# Side-chain changes in an antibody Fv against ribosomal protein bS18

The surface this Fv covers on bS18, a protein of the bacterial small ribosomal subunit, is a helical stretch and its neighbouring loops. It is rich in lysine and arginine, with exposed hydrophobic side chains among them.

Target sequence: MKEFYPRKKKICQMCAGKSVDYKDVPIITKYINDKGKILPRRMTGACALHQRHIAREVKRARFMGLIPFVK

Starting Fv: VH: QVELVQSGAEVKKPGESLKISCKGSGYTFTDYFVGWVRQAPGKGLEWMGIIDPELSLIRYSPSFQGQVTISADKSISTAYLQWSSLKASDTAMYYCARENMETRQYDLDYWGQGTLVTVSS VL: DIALTQPASVSGSPGQSITISCTGTSSVNLRNVYVSWYQQHPGKAPKLMIYEDSERPSGVSNRFSGSKSGNTASLTISGLQAEDEADYYCSSINSSTRTQVFGGGTKLTVL

Co-folded model of the target and the binder:
Amino acid sequence: MKEFYPRKKKICQMCAGKSVDYKDVPIITKYINDKGKILPRRMTGACALHQRHIAREVKRARFMGLIPFVK
Amino acid sequence: QVELVQSGAEVKKPGESLKISCKGSGYTFTDYFVGWVRQAPGKGLEWMGIIDPELSLIRYSPSFQGQVTISADKSISTAYLQWSSLKASDTAMYYCARENMETRQYDLDYWGQGTLVTVSS
Amino acid sequence: DIALTQPASVSGSPGQSITISCTGTSSVNLRNVYVSWYQQHPGKAPKLMIYEDSERPSGVSNRFSGSKSGNTASLTISGLQAEDEADYYCSSINSSTRTQVFGGGTKLTVL
Repeated sequence: MKEFYPRKKKICQMCAGKSVDYKDVPIITKYINDKGKILPRRMTGACALHQRHIAREVKRARFMGLIPFVK
Repeated sequence: QVELVQSGAEVKKPGESLKISCKGSGYTFTDYFVGWVRQAPGKGLEWMGIIDPELSLIRYSPSFQGQVTISADKSISTAYLQWSSLKASDTAMYYCARENMETRQYDLDYWGQGTLVTVSS
Repeated sequence: DIALTQPASVSGSPGQSITISCTGTSSVNLRNVYVSWYQQHPGKAPKLMIYEDSERPSGVSNRFSGSKSGNTASLTISGLQAEDEADYYCSSINSSTRTQVFGGGTKLTVL
């Protein structure tokens, strides 16, 4: 089975200095799909460390009621 | 490799204080929430609350708000559950568990072995 | 107060399939939240068997499947084995309080 590879490799925006904070809902929303699940690394372009950080911030946003548990 | 080790069984009298512990290892402790679950003898599971050990964000079940204190010391990868004044009705098994980072709710994937707390006169 | 209703007990014979139900109450409507299932053998900590209605954690047998229709979630165990004899709890979230809740539990007996 073949998978599509991105034609252009994404750069980890957080390594480049972008902040991802649970309080910034517009930014957090860019890292979840239409069902509210965290996008995989190939879609985010994040390194392993920053992907874990994104996951924590999404969890915190759900905890605080800033995004729903279910979409 | 992921492991949650709880402090040993406790036998107490009503009115005494108690703090039990839950030490996580084999993972980055501050990356995951820690939940506490109570099970009275012969009874079902009761969700008590959850803590984000990095930011000390805590949510209690309404049934346990004001009844216990959940805390964590991230420098030693340890979560705590404590009572200022125990009641006989606090007799139960107490589990800590790690919240699964991949799920969208507070699902608990790794559990400690439990701490039996017995409170009797 | 029990937020999720489960039958107190169910039973089945080795090799059969059984289903355990979990129904939302007035305090928890399962249509808008996910349901998880936990297995607990006597004297042991619970084990997560199903999350997000139907997903299995790594290492959980495909004999265990979950589903949800309306306000009722179901755990189905196919090819029943003696080791499946345990207590089973559904769990979900009360979205208004943002707290987790458990059902009352179901004792599965393998005859």

Numbering is sequential along each chain. Binder residues always carry VH or VL, and residues without a prefix belong to the target. At the start, VH lies over the helix from A55 to F63 and reaches the loop around K37, while VL covers F69 and V70. All structures and outcomes here are computed, and none has been checked by experiment.

## Step 1: VL N32→D

VL N32, in CDR-L1, only grazes V70. With aspartate there, predicted affinity is essentially unchanged. The new side chain brushes V70 and K71, probably too loosely to matter, and the starting design is retained.

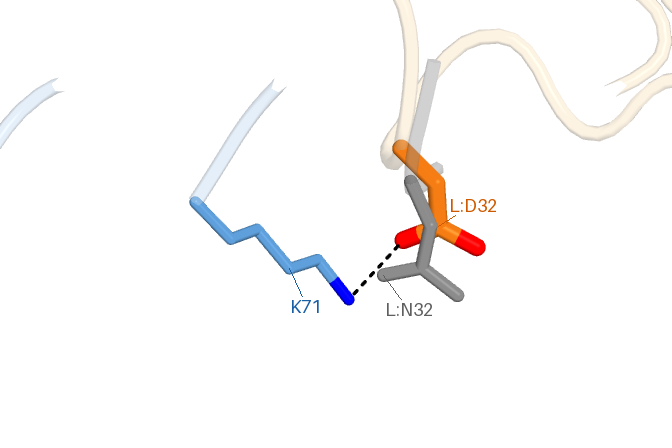
VL N32→D beside K71, with the old side chain in gray, the new one in orange and the target in blue. The close-ups each come from a single predicted structure, whose polar contacts are dashed; the description keeps to bonds found in a majority of the models.

## Step 2: VH F33→W

VH F33, in CDR-H1, rests against K59, R60 and F63. Enlarging it is computed to be unfavorable. Tryptophan reaches the same residues, but contacts shift along CDR-H3, where VH E99 stops packing against K59. The bigger ring may crowd its neighbours, and phenylalanine stays.

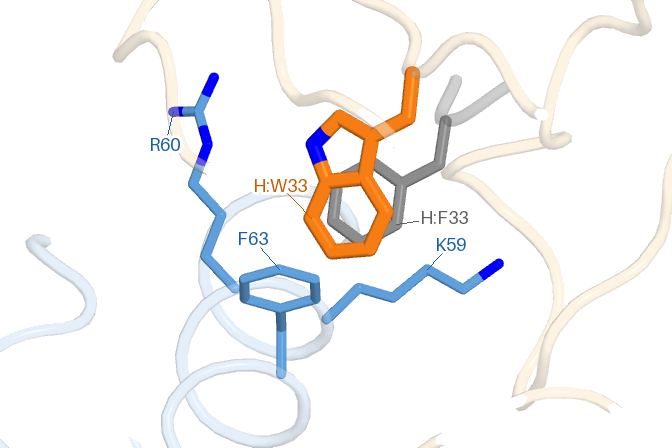
VH F33→W with K59, R60 and F63.

## Step 3: VH D31→W and VH I50→G

VH D31 lies against R56 and forms a salt bridge with it, while VH I50 contacts F63. The modelled interface deteriorates, so neither change is kept. Tryptophan leans on R52 instead, glycine hardly reaches F63, and VH R59 loses its hydrogen bond to the F63 backbone. Either the missing charge pair or the thinner packing could be responsible.

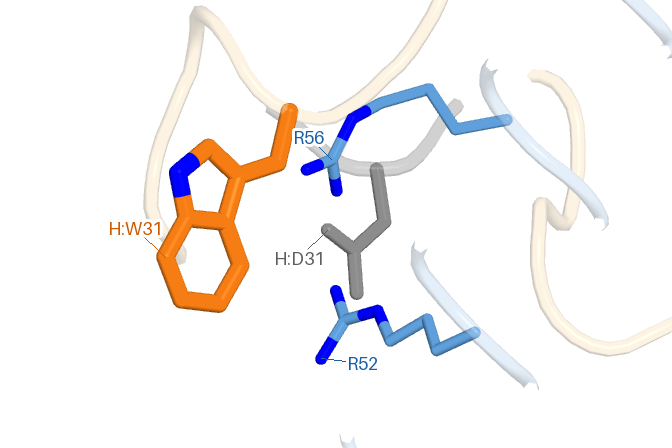
VH D31→W with R52 and R56.

## Step 4: VH R104→V

VH R104, in CDR-H3, hydrogen-bonds to the K35 backbone and lies against K37 and R62, with its positive charge close to that of K37. Predicted affinity increases with valine, making this the best design so far.

Valine keeps the packing with K37 and R62 and adds F69. VL Y34 now bonds to the K35 backbone and settles against K37. The likely benefit is relief of charge repulsion, along with a compact nonpolar fit that leaves room for the tyrosine.

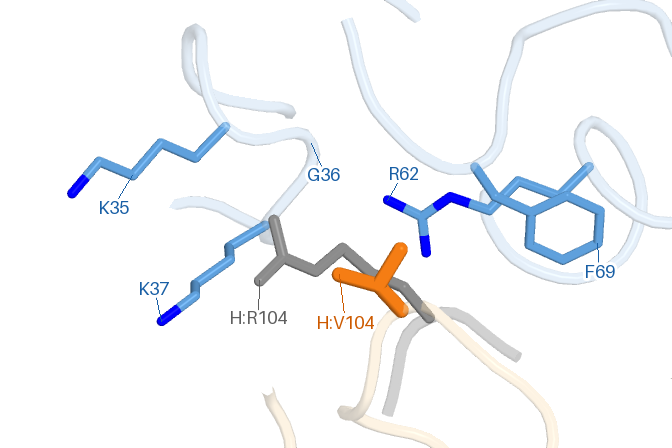
VH R104→V among K35, G36, K37, R62 and F69.

## Step 5: VL Y34→E

VL Y34 touches V70 as well as K37 and the K35 backbone. The glutamate variant is expected to be a weaker binder and is dropped. It makes no lasting target contact, which suggests that a complementary charge cannot replace the ring's reach and packing.

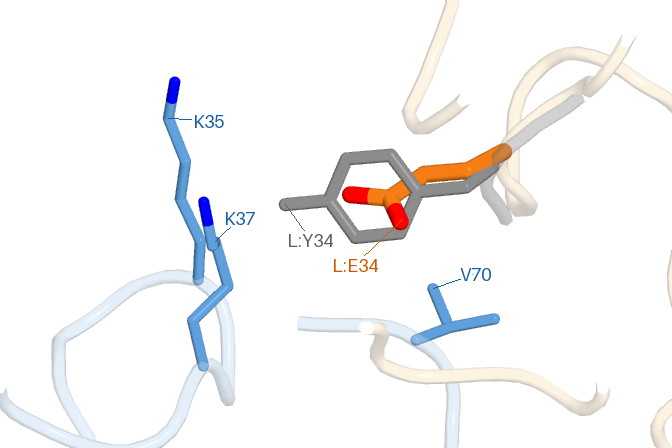
VL Y34→E with K35, K37 and V70.

## Step 6: VH Y32→F and VH E99→V

VH Y32 hydrogen-bonds to R52, and VH E99 packs against K59 in a salt bridge. The modelled interface improves, and both changes are carried forward.

Phenylalanine has no stable target contact and valine only skims K59, but VH Y106 now meets K59, VH E54 meets R60 and VH L55 meets Y22. A partly buried glutamate may cost more in lost hydration than its salt bridge repays, although neither change is tested alone.

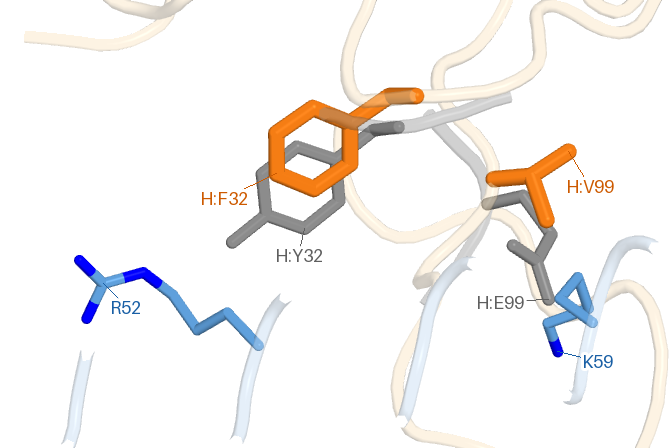
VH E99→V and VH Y32→F with R52 and K59.

## Step 7: VH F33→R, VH I50→P and VH V99→L

VH F33 covers K59, R60 and F63, VH I50 also contacts F63, and VH V99 skims K59. Predicted affinity decreases sharply, and the set is discarded. The variant cannot be placed reliably on the target, so any explanation is tentative: arginine would face a positive patch, and proline could distort its strand.

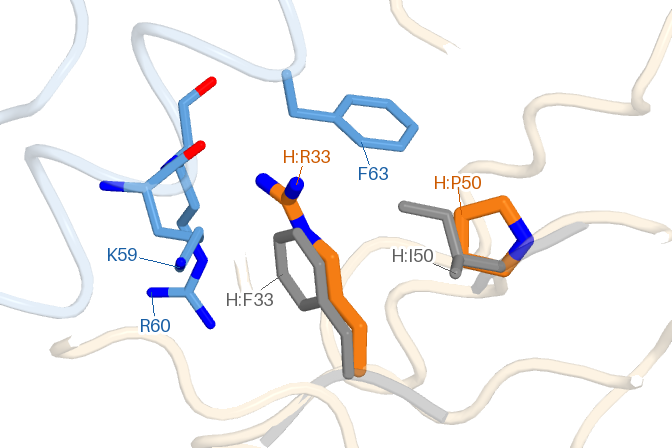
VH F33→R and VH I50→P with K59, R60 and F63, the variant overlaid on the earlier design's pose.

## Step 8: VH F33→L, VH E54→D and VL E55→K

VH F33 sits on the helix, VH E54 lies against R60, and VL E55 pairs with K37. Together these changes are computed to be strongly unfavorable, and none is kept. Again no trustworthy binding pose emerges. Losing the aromatic ring and reversing a charge next to K37 are both plausible causes.

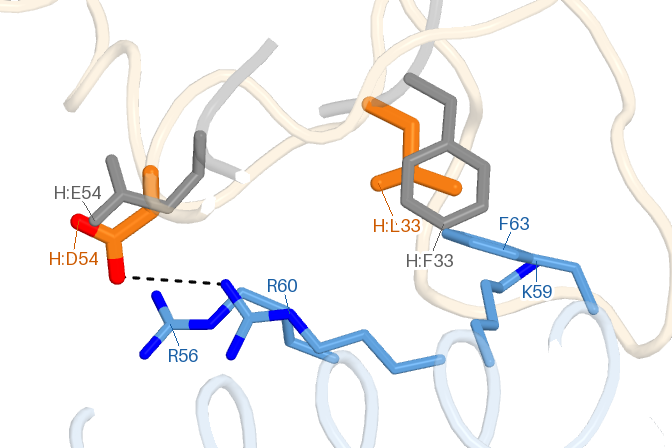
VH F33→L and VH E54→D with R56, K59, R60 and F63.

## Step 9: VH I58→V, VH T103→W and VH Y106→M

VH I58 grazes F63, the VH T103 backbone bonds to K59, and VH Y106 packs against K59 and F69. This variant is expected to be a much weaker binder and is set aside. The new residues keep those contacts, but VL Y34 lets go of K35 and K37, and VL E52 stops packing against K37. The damage may therefore be indirect.

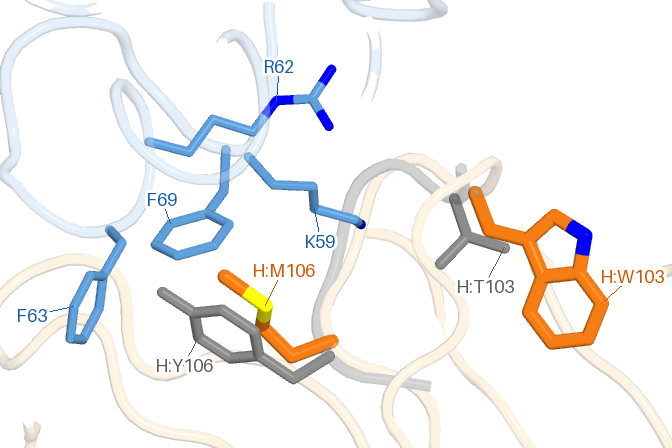
VH Y106→M and VH T103→W with K59, R62, F63 and F69.

## Step 10: VH Y106→M

Here the tyrosine against K59 and F69 is replaced alone. The modelled interface deteriorates badly, so tyrosine stays. Methionine holds F69 but not K59, and VL Y34 again releases K35 and K37. The ring probably helps brace CDR-H3 and the adjacent VL loop, and its loss could be enough to explain step 9.

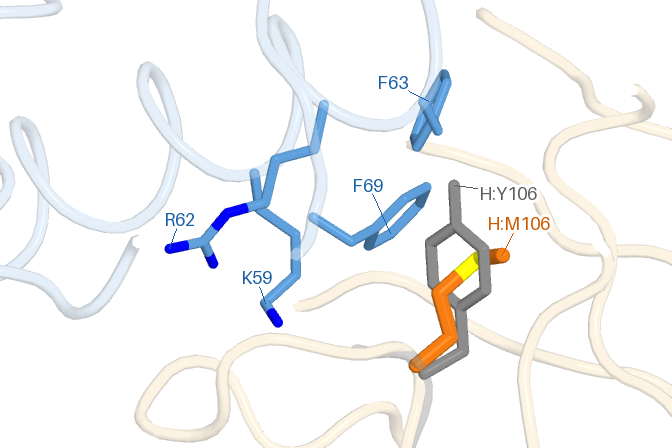
VH Y106→M with K59, R62, F63 and F69.

## Step 11: VH R59→G and VL R98→I

Both arginines hydrogen-bond to the F63 backbone. VH R59 also packs against F63, and VL R98 against G65 and F69. Predicted affinity decreases, and the arginines are retained. Their replacements make only glancing contacts, and new bonding and packing between VH Y106 and F63 apparently fail to compensate. Even on a basic target, arginine can be useful where it reaches a backbone carbonyl.

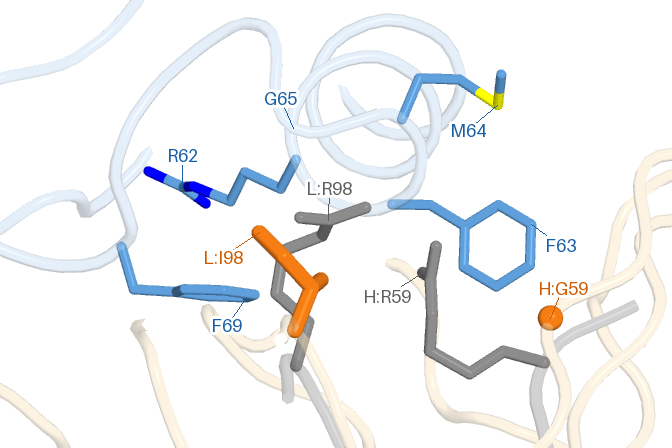
VL R98→I and VH R59→G with R62, F63, M64, G65 and F69.

## Step 12: VH V104→D and VL N32→D

VH V104 lies against K37 and F69, while VL N32 brushes V70. The pair is computed to be unfavorable and is not adopted. VH D104 gains a salt bridge with R62 and a hydrogen bond to the I38 backbone but leaves F69, and VL D32 contacts K71. Since VL N32→D is neutral in step 1, suspicion falls on VH D104, perhaps through the cost of burying a charge.

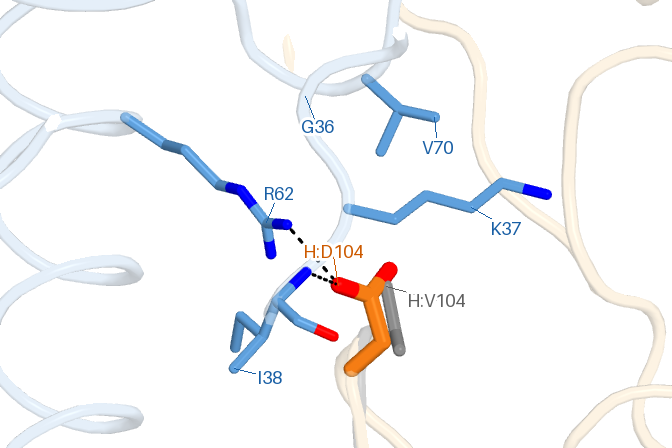
VH V104→D with G36, K37, I38, R62 and V70, the old binder overlaid on the new pose.

## Step 13: VH V104→E and VL Y34→W

Both original residues touch K37, with VH V104 also on F69 and VL Y34 on V70 and the K35 backbone. A weaker binder is expected, and both changes are dropped. Glutamate pairs with R62 but gives up F69, while tryptophan moves to K71 and loses the tyrosine's contacts. Either could be at fault, but once more a new salt bridge is not enough.

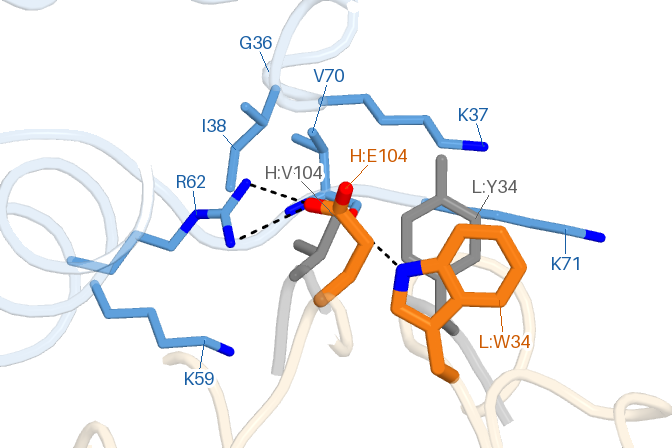
VH V104→E and VL Y34→W with G36, K37, I38, K59, R62, V70 and K71.

## Step 14: VH V104→R, VH Q105→S and VL R98→L

VH V104 contacts K37 and F69, the VH Q105 backbone bonds to K59, and VL R98 bonds to the F63 backbone. Predicted affinity decreases steeply, and the set is rejected. The Fv shifts, neither new VH residue holds the target, and VH D52 loses its salt bridge with R60. Leucine keeps G65 and F69 without the hydrogen bond. Renewed repulsion and the loss of that anchor may act together.

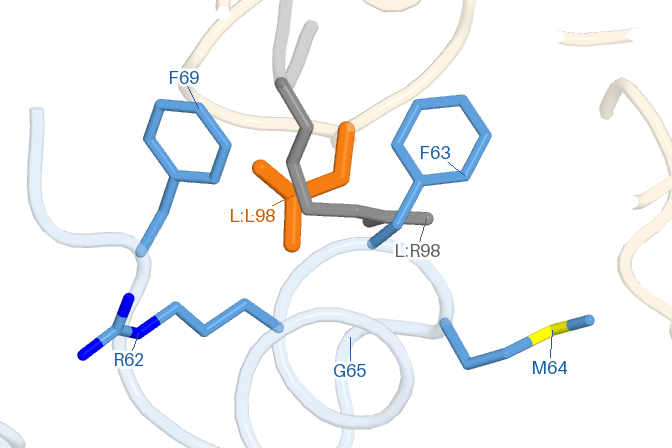
VL R98→L with R62, F63, M64, G65 and F69.

## Step 15: VH I58→L and VH T103→N

VH I58 makes marginal contact with F63, and VH T103 bonds to K59 through its backbone. The modelled interface deteriorates markedly, so neither change stays. Both contacts survive, while some packing against Y22, K37 and R60 is lost elsewhere. The contacts do not readily explain so large an effect.

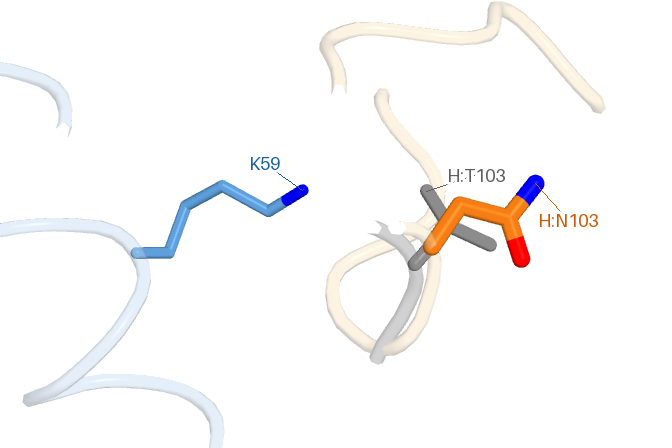
VH T103→N beside K59.

## Step 16: VH Q105→M, VL N32→R and VL E55→D

VH Q105 has a backbone bond to K59, VL N32 grazes V70, and VL E55 forms a salt bridge with K37. The combination is computed to be favorable and becomes the best design so far.

VH M105 and VL D55 preserve their predecessors' interactions. VL R32 packs against V70 and makes a backbone-to-backbone hydrogen bond with K71, which also gains a salt bridge to VL D53 and contact with VL Y34. A closer hold on the target's C-terminus is a likely reason, though no single change can be credited.

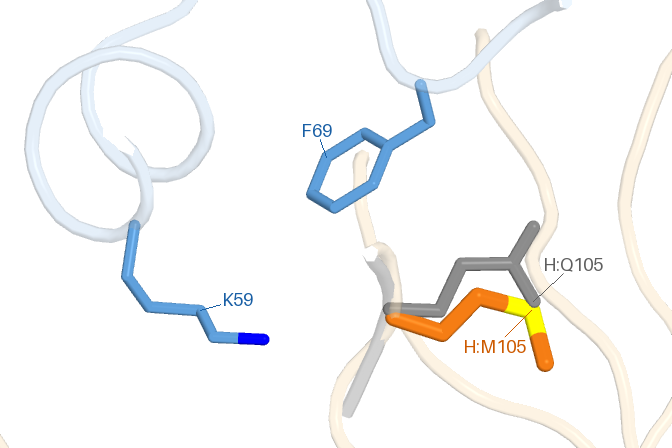
VH Q105→M with K59 and F69.

## Step 17: VH D31→K and VH F33→N

VH D31 pairs with R56, and VH F33 covers K59, R60 and F63. The result is expected to be a far weaker binder and is discarded. Its position on the target is too uncertain to read contacts from. Lysine would presumably repel R56, and asparagine offers little of the ring's nonpolar surface.

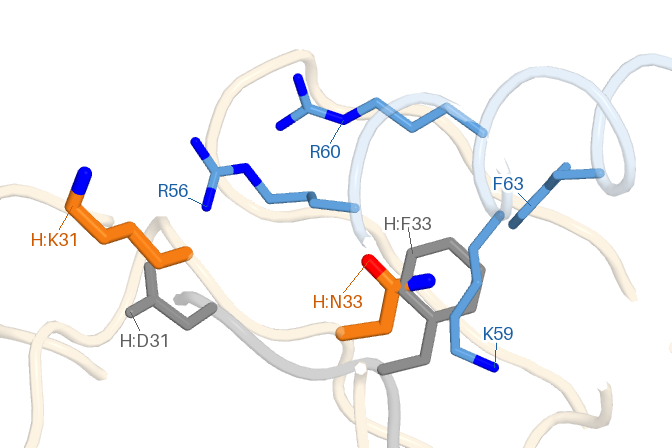
VH F33→N and VH D31→K with R56, K59, R60 and F63.

## The resulting design

The best design overall comes from step 16 and carries VH Y32→F, VH E99→V, VH R104→V, VH Q105→M, VL N32→R and VL E55→D. Its interface is modelled with confidence, and its predicted affinity is far above that of the start.

Final Fv: VH: QVELVQSGAEVKKPGESLKISCKGSGYTFTDFFVGWVRQAPGKGLEWMGIIDPELSLIRYSPSFQGQVTISADKSISTAYLQWSSLKASDTAMYYCARVNMETVMYDLDYWGQGTLVTVSS VL: DIALTQPASVSGSPGQSITISCTGTSSVNLRRVYVSWYQQHPGKAPKLMIYEDSDRPSGVSNRFSGSKSGNTASLTISGLQAEDEADYYCSSINSSTRTQVFGGGTKLTVL

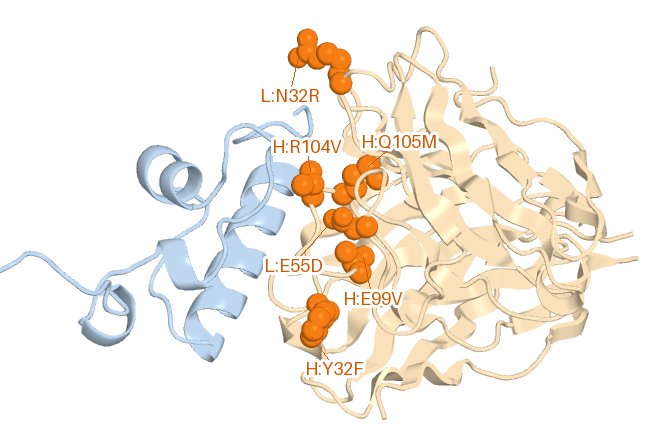
The whole final complex, with the target in pale blue, the binder in pale orange and side chains that differ from the start as orange spheres.

## What this target wants from a binder

The predictions favor a nonpolar, aromatic centre: VH F33 on K59, R60 and F63, VH I50 and VH L57 around F63, and VH Y106 on K59 and F69. Beside K37, they favor a compact hydrophobic residue at VH 104 and tyrosine at VL 34. K59 is held by CDR-H3 backbone hydrogen bonds and appears not to need an acidic partner at VH 99.

Around that centre, the favored design pairs VH D31 with R56, VH D52 with R60, VL E52 and VL D55 with K37, and VL D53 with K71. VH R59 and VL R98 bond to the F63 backbone, while VL R32 lies along the C-terminus.

The models argue most directly against tryptophan at VH 33, methionine at VH 106, glutamate at VL 34 and arginine at VH 104. Combined changes also suggest avoiding acids at VH 104, other replacements of VH F33, and altering VH I58 and VH T103 together. On this basic surface, the predictions do not reward extra negative charge that comes at the expense of close packing.